The target is a COX assembly mitochondrial protein from flowering plants (Mesangiospermae).

Target sequence: MQAVGSETIPPECERLHSALRECHRRISPGTGREVSCRHLNRGLAQCLVSVACPGEAELVRSLCASGGTSLKRSQCQQAQLSLSICLSSHQN

Starting nanobody, numbered sequentially along the chain: QVQLQESGGGLVQAGGSLRLSCAASGSTVSSAAMTWYRQAPGKQREWVATMFNPEVTLYASSVEGRFTLSRDNAKNTVYLQMNSLKPEDTAVYYCNLVRRREQYWGQGTQVTVSS

Co-folded model of the target and the binder:
């Protein structure tokens, strides 16, 4: 499995990666770039985590989709923490 | 040795903004996963946001749209821009760097959001 933080991008994520780089190239750093490129950033991030950490990504999707009780919020936070740990383990 | 120094915390009114900085030495931020976590008293540590090389960011659902993670490679520093702050954002914010399966942590910076 390719490292998430490396220059090597999974083939299925390459078009999103190229699109995000182009978006960043066209727009100066700042709030405008973040807003304008947010859709591409979210898409690429979802692609990368689904390749690198599919189980953790699915758990976040299922546990963080609904608002609710303090237990649901705690489960979502734990799932997000687990995803962050998995992503960090793929960094070279 | 890798060292991380957070700064930029403070007291701010609800609805306000702060920018946190995490300056790194001993490793480059562009070659690492850079993460912000936060921890309020009596609560478990909560993941906030992570930046991967090549400049992809991922945010916790509780902060997406309000917080922005960015990087200045020349200063070897990552920033967390926090807008529309709420009292529930009150916590100590920690910067984390992961490289070669090793984690490094800063000392943390306090953010307090008053109503």

All structures and binding outcomes here were computed rather than measured.

The first candidate put serine in place of the binder's Thr35 in CDR1 and leucine in place of Pro54 in CDR2. Thr35 had grazed the target's Ser88, while Pro54 rested against Ile9 and His17. Grafting the pair onto the starting design loosened its predicted grip. Leu54 kept proline's partners and Ser35 brushed Ser84, but the binder's Phe52 and Asn53 lost their packing near the target's N-terminus. Removing the rigid proline may have unsettled CDR2, though either mutation could have been responsible.

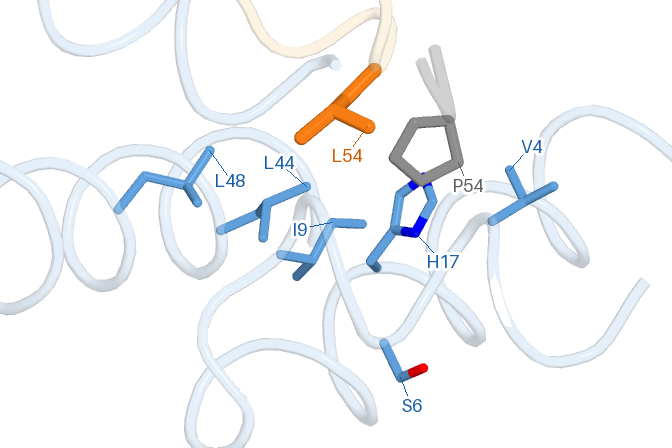
Leucine (orange) in place of Pro54 (gray), with target residues including Ile9 and His17 in blue. Throughout, dashed lines are the polar contacts of just the one model drawn; only those that persist from model to model count as bonds in the text.

Next came leucine in place of Asn53, which lay against the target's Gly5 and hydrogen-bonded to its backbone. With this mutation, the modelled binder held the target less tightly. Leu53 only skimmed the target's Ile9 and Gln91, the pose shifted, and the framework's Tyr37 and Trp47 lost interactions with target Ser84. Leucine's side chain cannot hydrogen-bond, and it apparently found too little packing to compensate.

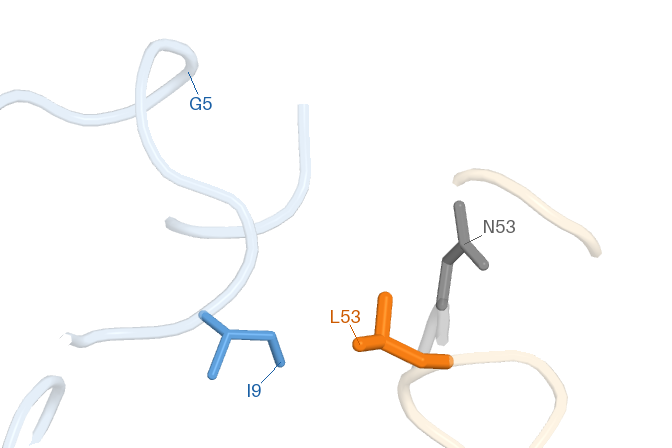
Leucine in place of Asn53, with the target's Gly5 and Ile9.

The third candidate combined aspartate in place of Asn53 with serine in place of Ala33, a CDR1 residue that touched the target's Gln91. These mutations made little difference to predicted binding, and the starting design remained the parent. Ser33 still met Gln91, and Asp53 still lay against Gly5, without the hydrogen bond. Both resemble the originals in size, which probably preserved the fit.

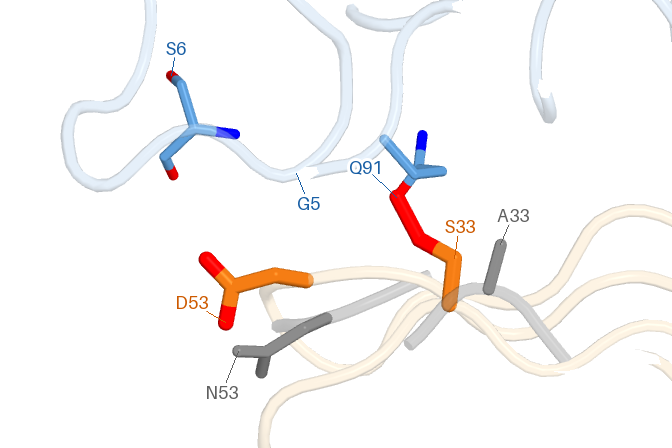
Aspartate in place of Asn53 and serine in place of Ala33, with the target's Gly5, Ser6 and Gln91.

Tyrosine in place of Glu55 was then paired with alanine in place of Val98. Glu55, in CDR2, had hardly reached the target's His24 and Asn41, whereas Val98, in CDR3, sat against Ser88. Adding both to the parent weakened its computed hold. Tyr55 found the target's His17, but neighbouring Pro54 lost target Ile9, and Ala98 only brushed Ser88 and Gln91. The packing given up may have outweighed the packing gained.

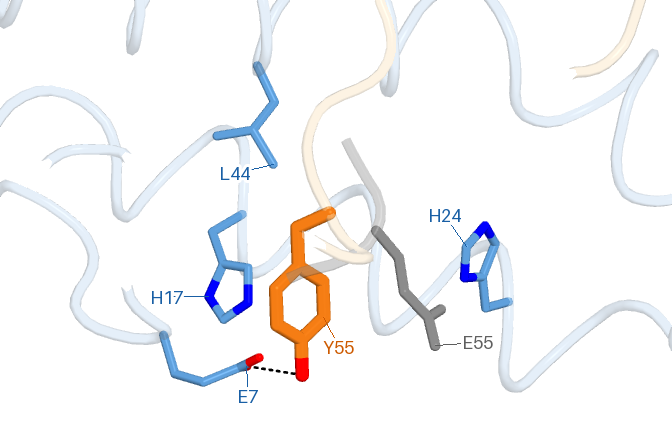
Tyrosine in place of Glu55, with the target's Glu7, His17, His24 and Leu44.

The fifth candidate had tyrosine in place of Ala33, beside the target's Gln91, and again leucine in place of Asn53, beside Gly5. This binder was predicted to bind less tightly. Tyr33 hydrogen-bonded to the backbone of target Val4 and Gly5 and packed against Val4, Leu87, Ser88 and Gln91, while Leu53 reached Leu48. However, the pose moved, and the framework's Tyr37 lost target Leu81 and its hydrogen bond to Ser84. Rich local contacts evidently need not help when the rest of the binder is displaced.

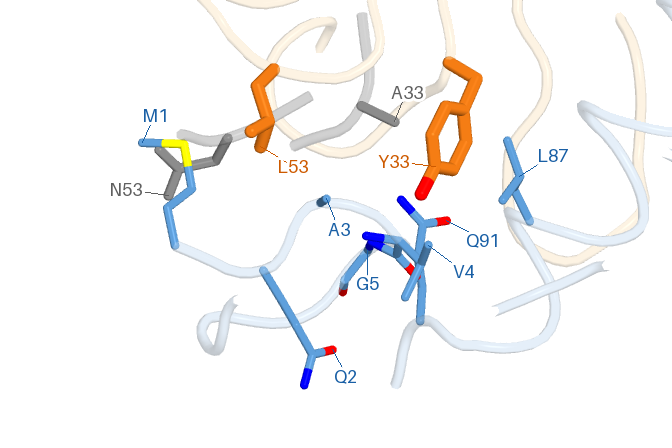
Tyrosine in place of Ala33 and leucine in place of Asn53, with the target's Val4, Gly5, Leu87 and Gln91.

Glutamate in place of Pro54 came next, with leucine in place of Val98. The old residues had touched the target's Ile9 and His17, and its Ser88, respectively. The pair made predicted binding far worse, and no reliable pose emerged. A charge near Ile9 or crowding at Ser88 could have been the cause, but there were no contacts to check either idea against.

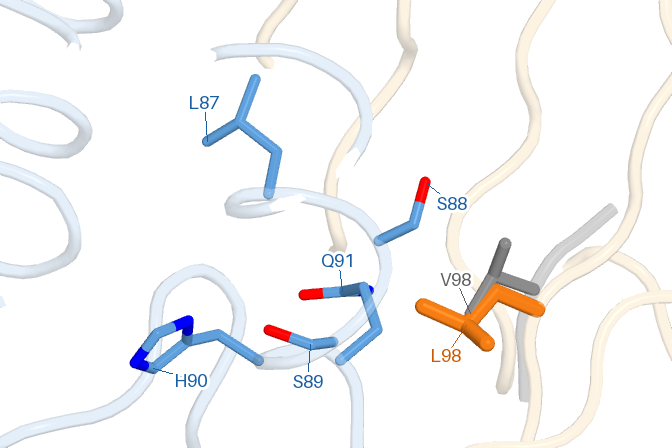
Leucine in place of Val98, with the target's Leu87 through Gln91.

The seventh candidate brought back serine in place of Ala33, next to the target's Gln91, alongside tryptophan in place of CDR2's Phe52, which touched Val4. Grafting these onto the parent improved its predicted grip, and both were carried forward. Ser33 kept Gln91, while Trp52 kept Val4 and added the target's Leu48 and Leu87. The larger ring plausibly helped by bridging these hydrophobic helix residues, although neither mutation was tested alone.

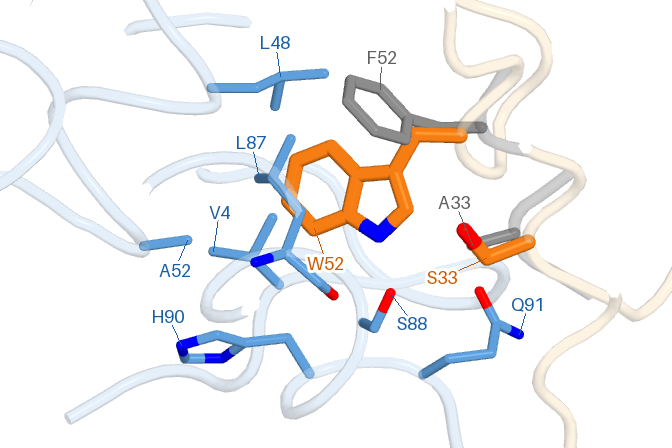
Tryptophan in place of Phe52 and serine in place of Ala33, with the target's Val4, Leu48, Leu87 and Gln91.

In this parent, Asn53 rested on the target's Ser6, and the next mutation was tyrosine in place of that asparagine. With it, the modelled binder bound more tightly and became the new parent. Tyr53 covered both Gly5 and Ser6 of the target. A flat ring with a polar tip may suit this loop of small residues better than branched leucine had, though leucine was tried in a different parent.

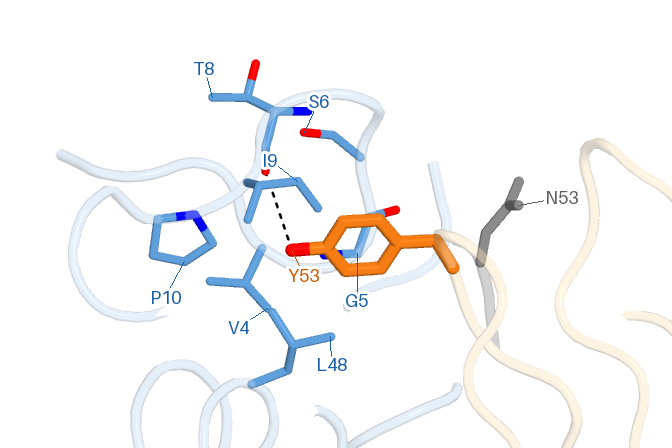
Tyrosine in place of Asn53, with target residues including Gly5, Ser6 and Ile9.

The ninth candidate carried phenylalanine in place of Leu58 and tryptophan in place of Gln103. Leu58, in CDR2, lay against the target's Ala45 and Leu87, while Gln103, in CDR3, had no stable partner. Together the mutations strengthened predicted binding, and both were kept. Phe58 added the target's Leu48 and Val49 to the existing contacts, and Trp103 settled on Ile85 and Ser88. Each ring probably buried more hydrophobic helix surface, offsetting small losses at the target's Gly5 and Ile9.

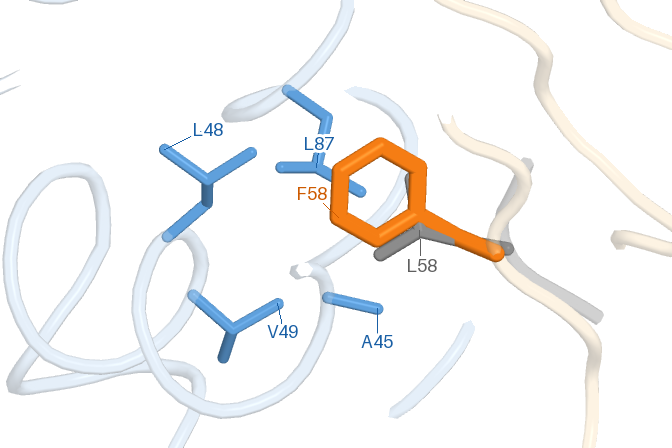
Phenylalanine in place of Leu58, with the target's Ala45, Leu48, Val49 and Leu87.

Phenylalanine was then tried in place of Trp103, which spanned the target's Ile85 and Ser88. Introducing it loosened the parent's computed grip. Phe103 retained Ser88 but not Ile85, and the binder's Tyr53 and Pro54 lost target Ser6. The smaller ring seemed too short to cover both helix residues.

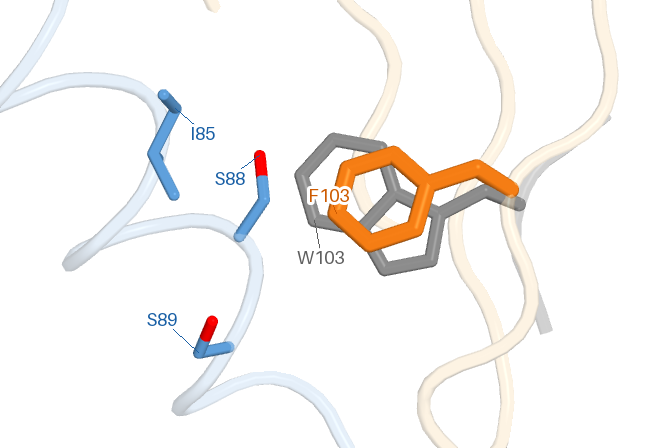
Phenylalanine in place of Trp103, with the target's Ile85, Ser88 and Ser89.

The following candidate put glutamate in place of the same Trp103, over target Ile85 and Ser88. With glutamate, the binder was expected to bind less tightly. Glu103 made no lasting contact, much like the original glutamine. Taken together, the variants suggested that this site rewards a broad nonpolar surface.

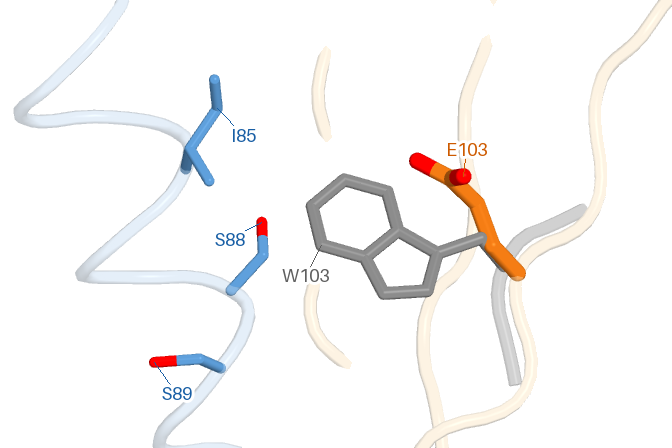
Glutamate in place of Trp103, with the target's Ile85, Ser88 and Ser89.

Threonine in place of Ser33 altered the residue lying against the target's Gln91. Predicted binding was about the same, so the parent kept serine. Thr33 added a hydrogen bond to Gln91 and packing against target Ser88. These contacts brought no clear benefit, perhaps because such polar groups are served about as well by water.

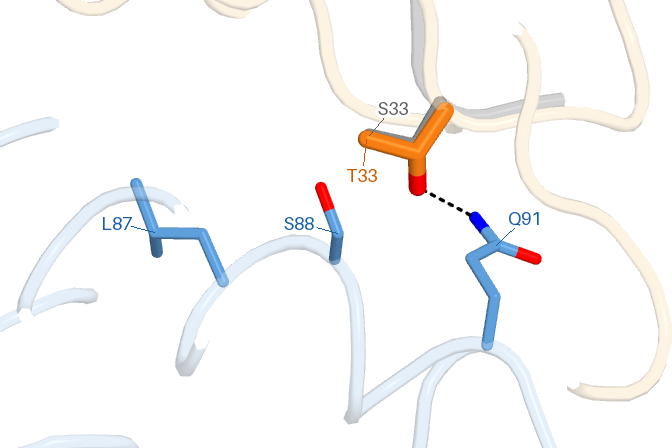
Threonine in place of Ser33, with the target's Leu87, Ser88 and Gln91.

The thirteenth candidate joined isoleucine in place of Phe58 with tyrosine in place of Val98. Phe58 had covered the target's Ala45, Leu48, Val49 and Leu87, and Val98 its Ser88. Grafting them onto the parent weakened the predicted hold. Tyr98 extended to target Ser89, but Ile58 lost Leu48 and Val49. Thinner coverage of that hydrophobic patch was a likely cost, though tyrosine may have contributed.

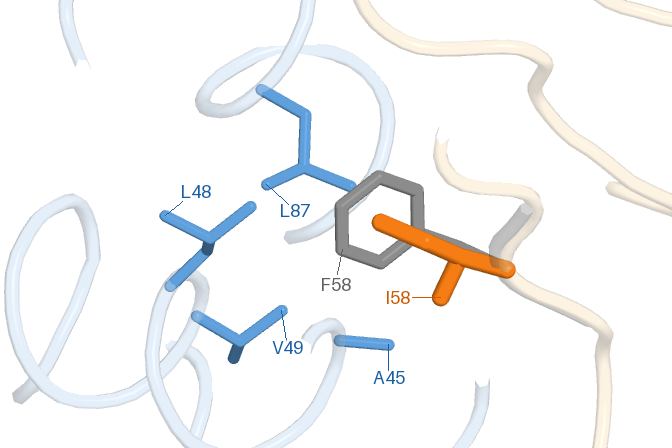
Isoleucine in place of Phe58, with the target's Ala45, Leu48, Val49 and Leu87.

Two CDR2 mutations followed, isoleucine in place of Pro54 and valine in place of Tyr59. Pro54 now touched the target's Ser6 and His17, while Tyr59 only grazed Gln80. With both, the modelled binder bound about as tightly, and the parent was retained. Ile54 kept His17 and traded Ser6 for Ile9, while Val59 had no consistent contact. Proline's rigidity therefore seemed dispensable, at least in this parent.

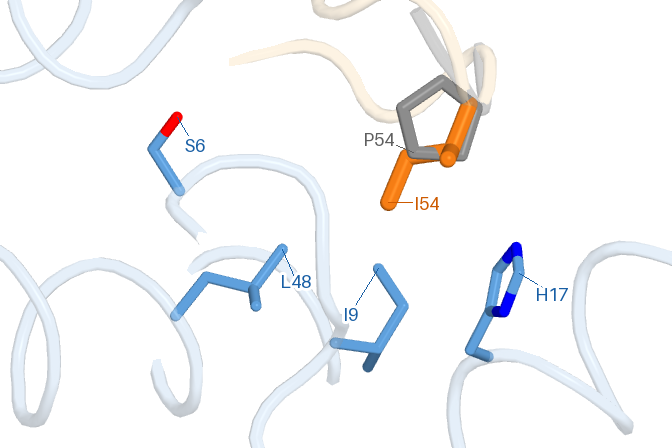
Isoleucine in place of Pro54, with the target's Ser6, Ile9, His17 and Leu48.

The next candidate had threonine in place of CDR1's Ala32, which skimmed the target's Gln91, and leucine in place of Phe58, on the patch formed by target Ala45, Leu48, Val49 and Leu87. The two made predicted binding worse. Thr32 remained marginal, whereas Leu58 gave up Leu48 and Val49, just as isoleucine had. The repeated loss pointed to the value of the ring, although both tests included a second mutation.

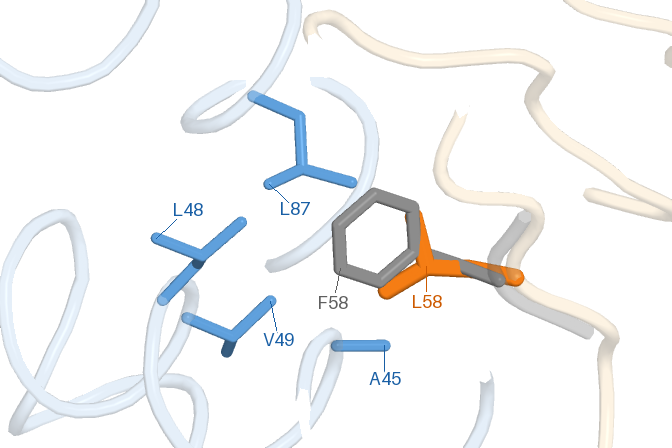
Leucine in place of Phe58, with the target's Ala45, Leu48, Val49 and Leu87.

Asparagine in place of Ser33 was combined with arginine in place of Val98, changing the residues against the target's Gln91 and Ser88, respectively. Adding these to the parent reduced its computed grip. Asn33 hydrogen-bonded to the backbone of target Leu87 and His90, and Arg98 kept Ser88, but the binder's Trp103 lost both Ile85 and Ser88. The long arginine may have crowded the tryptophan off the helix.

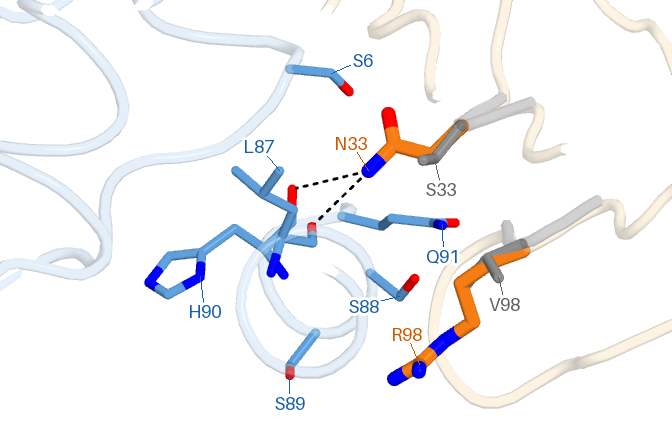
Asparagine in place of Ser33 and arginine in place of Val98, with target residues including Leu87, Ser88, His90 and Gln91.

Serine in place of Asn96 shortened a CDR3 residue that only brushed the target's Ser88. With this mutation, the binder was predicted to hold less tightly. Ser96 had no steady partner, and the framework's Tyr37 lost its packing on target Ser84, although Trp47 and Pro54 gained contacts. These mixed changes did not clearly explain the result, but asparagine may have been supporting its neighbours.

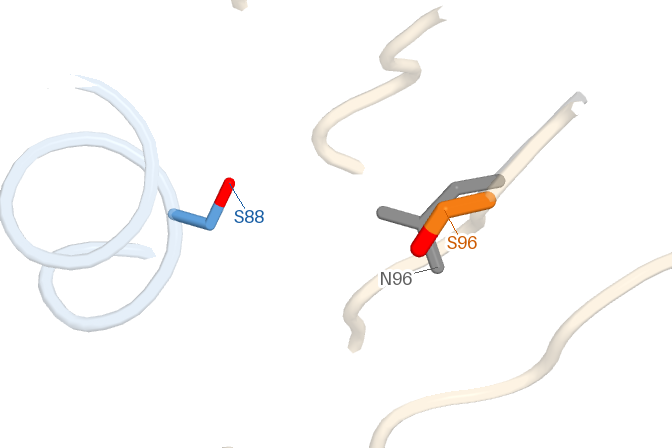
Serine in place of Asn96, with the target's Ser88.

Another candidate put leucine in place of Ser33, against the target's Gln91, and histidine in place of Asn96, near Ser88. The pair made predicted binding far worse. Leu33 packed on target Ser84, Leu87 and Ser88, while His96 merely grazed Leu81. The pose shifted, and the binder's Tyr37 lost both Leu81 and Ser84, including its hydrogen bond. Added bulk at one or both positions probably pushed the framework off its seat on the helix.

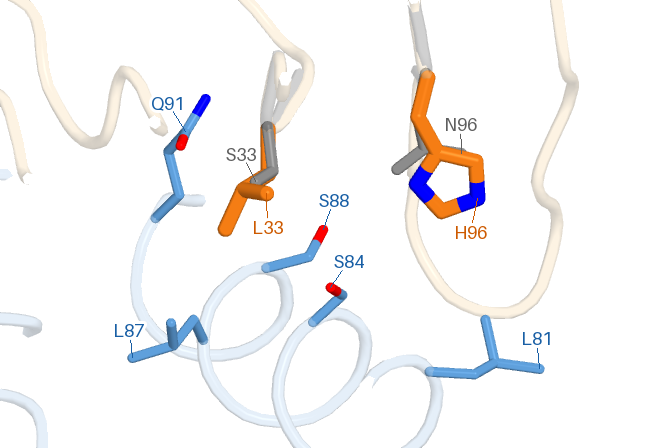
Leucine in place of Ser33 and histidine in place of Asn96, with the old binder overlaid on the new pose beside the target's Leu81, Ser84, Leu87, Ser88 and Gln91.

The best design overall was the ninth candidate, carrying Ser33, Trp52, Tyr53, Phe58 and Trp103. It was predicted to bind far better than the starting nanobody, with a confidently modelled interface.

Final sequence: QVQLQESGGGLVQAGGSLRLSCAASGSTVSSASMTWYRQAPGKQREWVATMWYPEVTFYASSVEGRFTLSRDNAKNTVYLQMNSLKPEDTAVYYCNLVRRREWYWGQGTQVTVSS

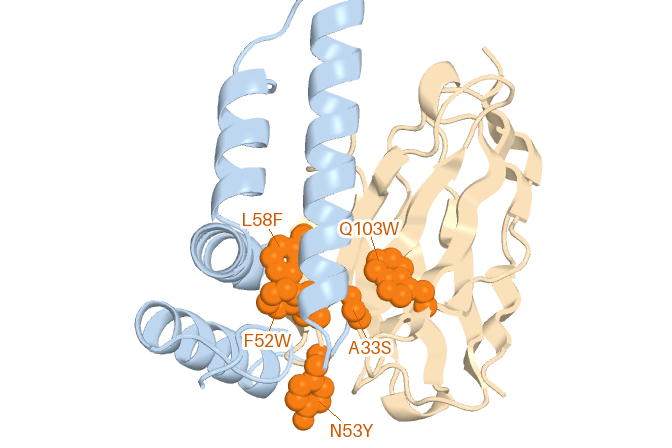
The final complex, with the target in pale blue, the binder in pale orange and the side chains that differ from the start as orange spheres.

Against this target, the predictions favored large aromatic side chains where they could reach hydrophobic helix surface. In the binder, that meant tryptophan at 52 against the target's Leu48 and Leu87, phenylalanine at 58 across Ala45, Leu48, Val49 and Leu87, and tryptophan at 103 over Ile85 and Ser88. Tyrosine at 53 suited the target's N-terminal loop. Single mutations supported the choices at 53 and 103, while the evidence at 52 and 58 came from pairs.

The favored pose also rested on original binder residues. Tyr37 and Trp47 sat on the target helix bearing Gln80, Leu81 and Ser84, with Tyr37 hydrogen-bonded to Ser84. Val56 packed on target Leu44, Ala45 and Leu48, Thr57 hydrogen-bonded to Asn41, and Glu64 formed a salt bridge with Arg42.

Elsewhere in the binder, the predictions favored a small residue at 33, proline or isoleucine at 54, asparagine at 96 and valine at 98, although valine was only ever replaced alongside another mutation. They argued against leucine at 53, a smaller or charged residue at 103, an aliphatic one at 58, and added bulk that pulls Tyr37 away from the target's Ser84, however good the new local contacts look.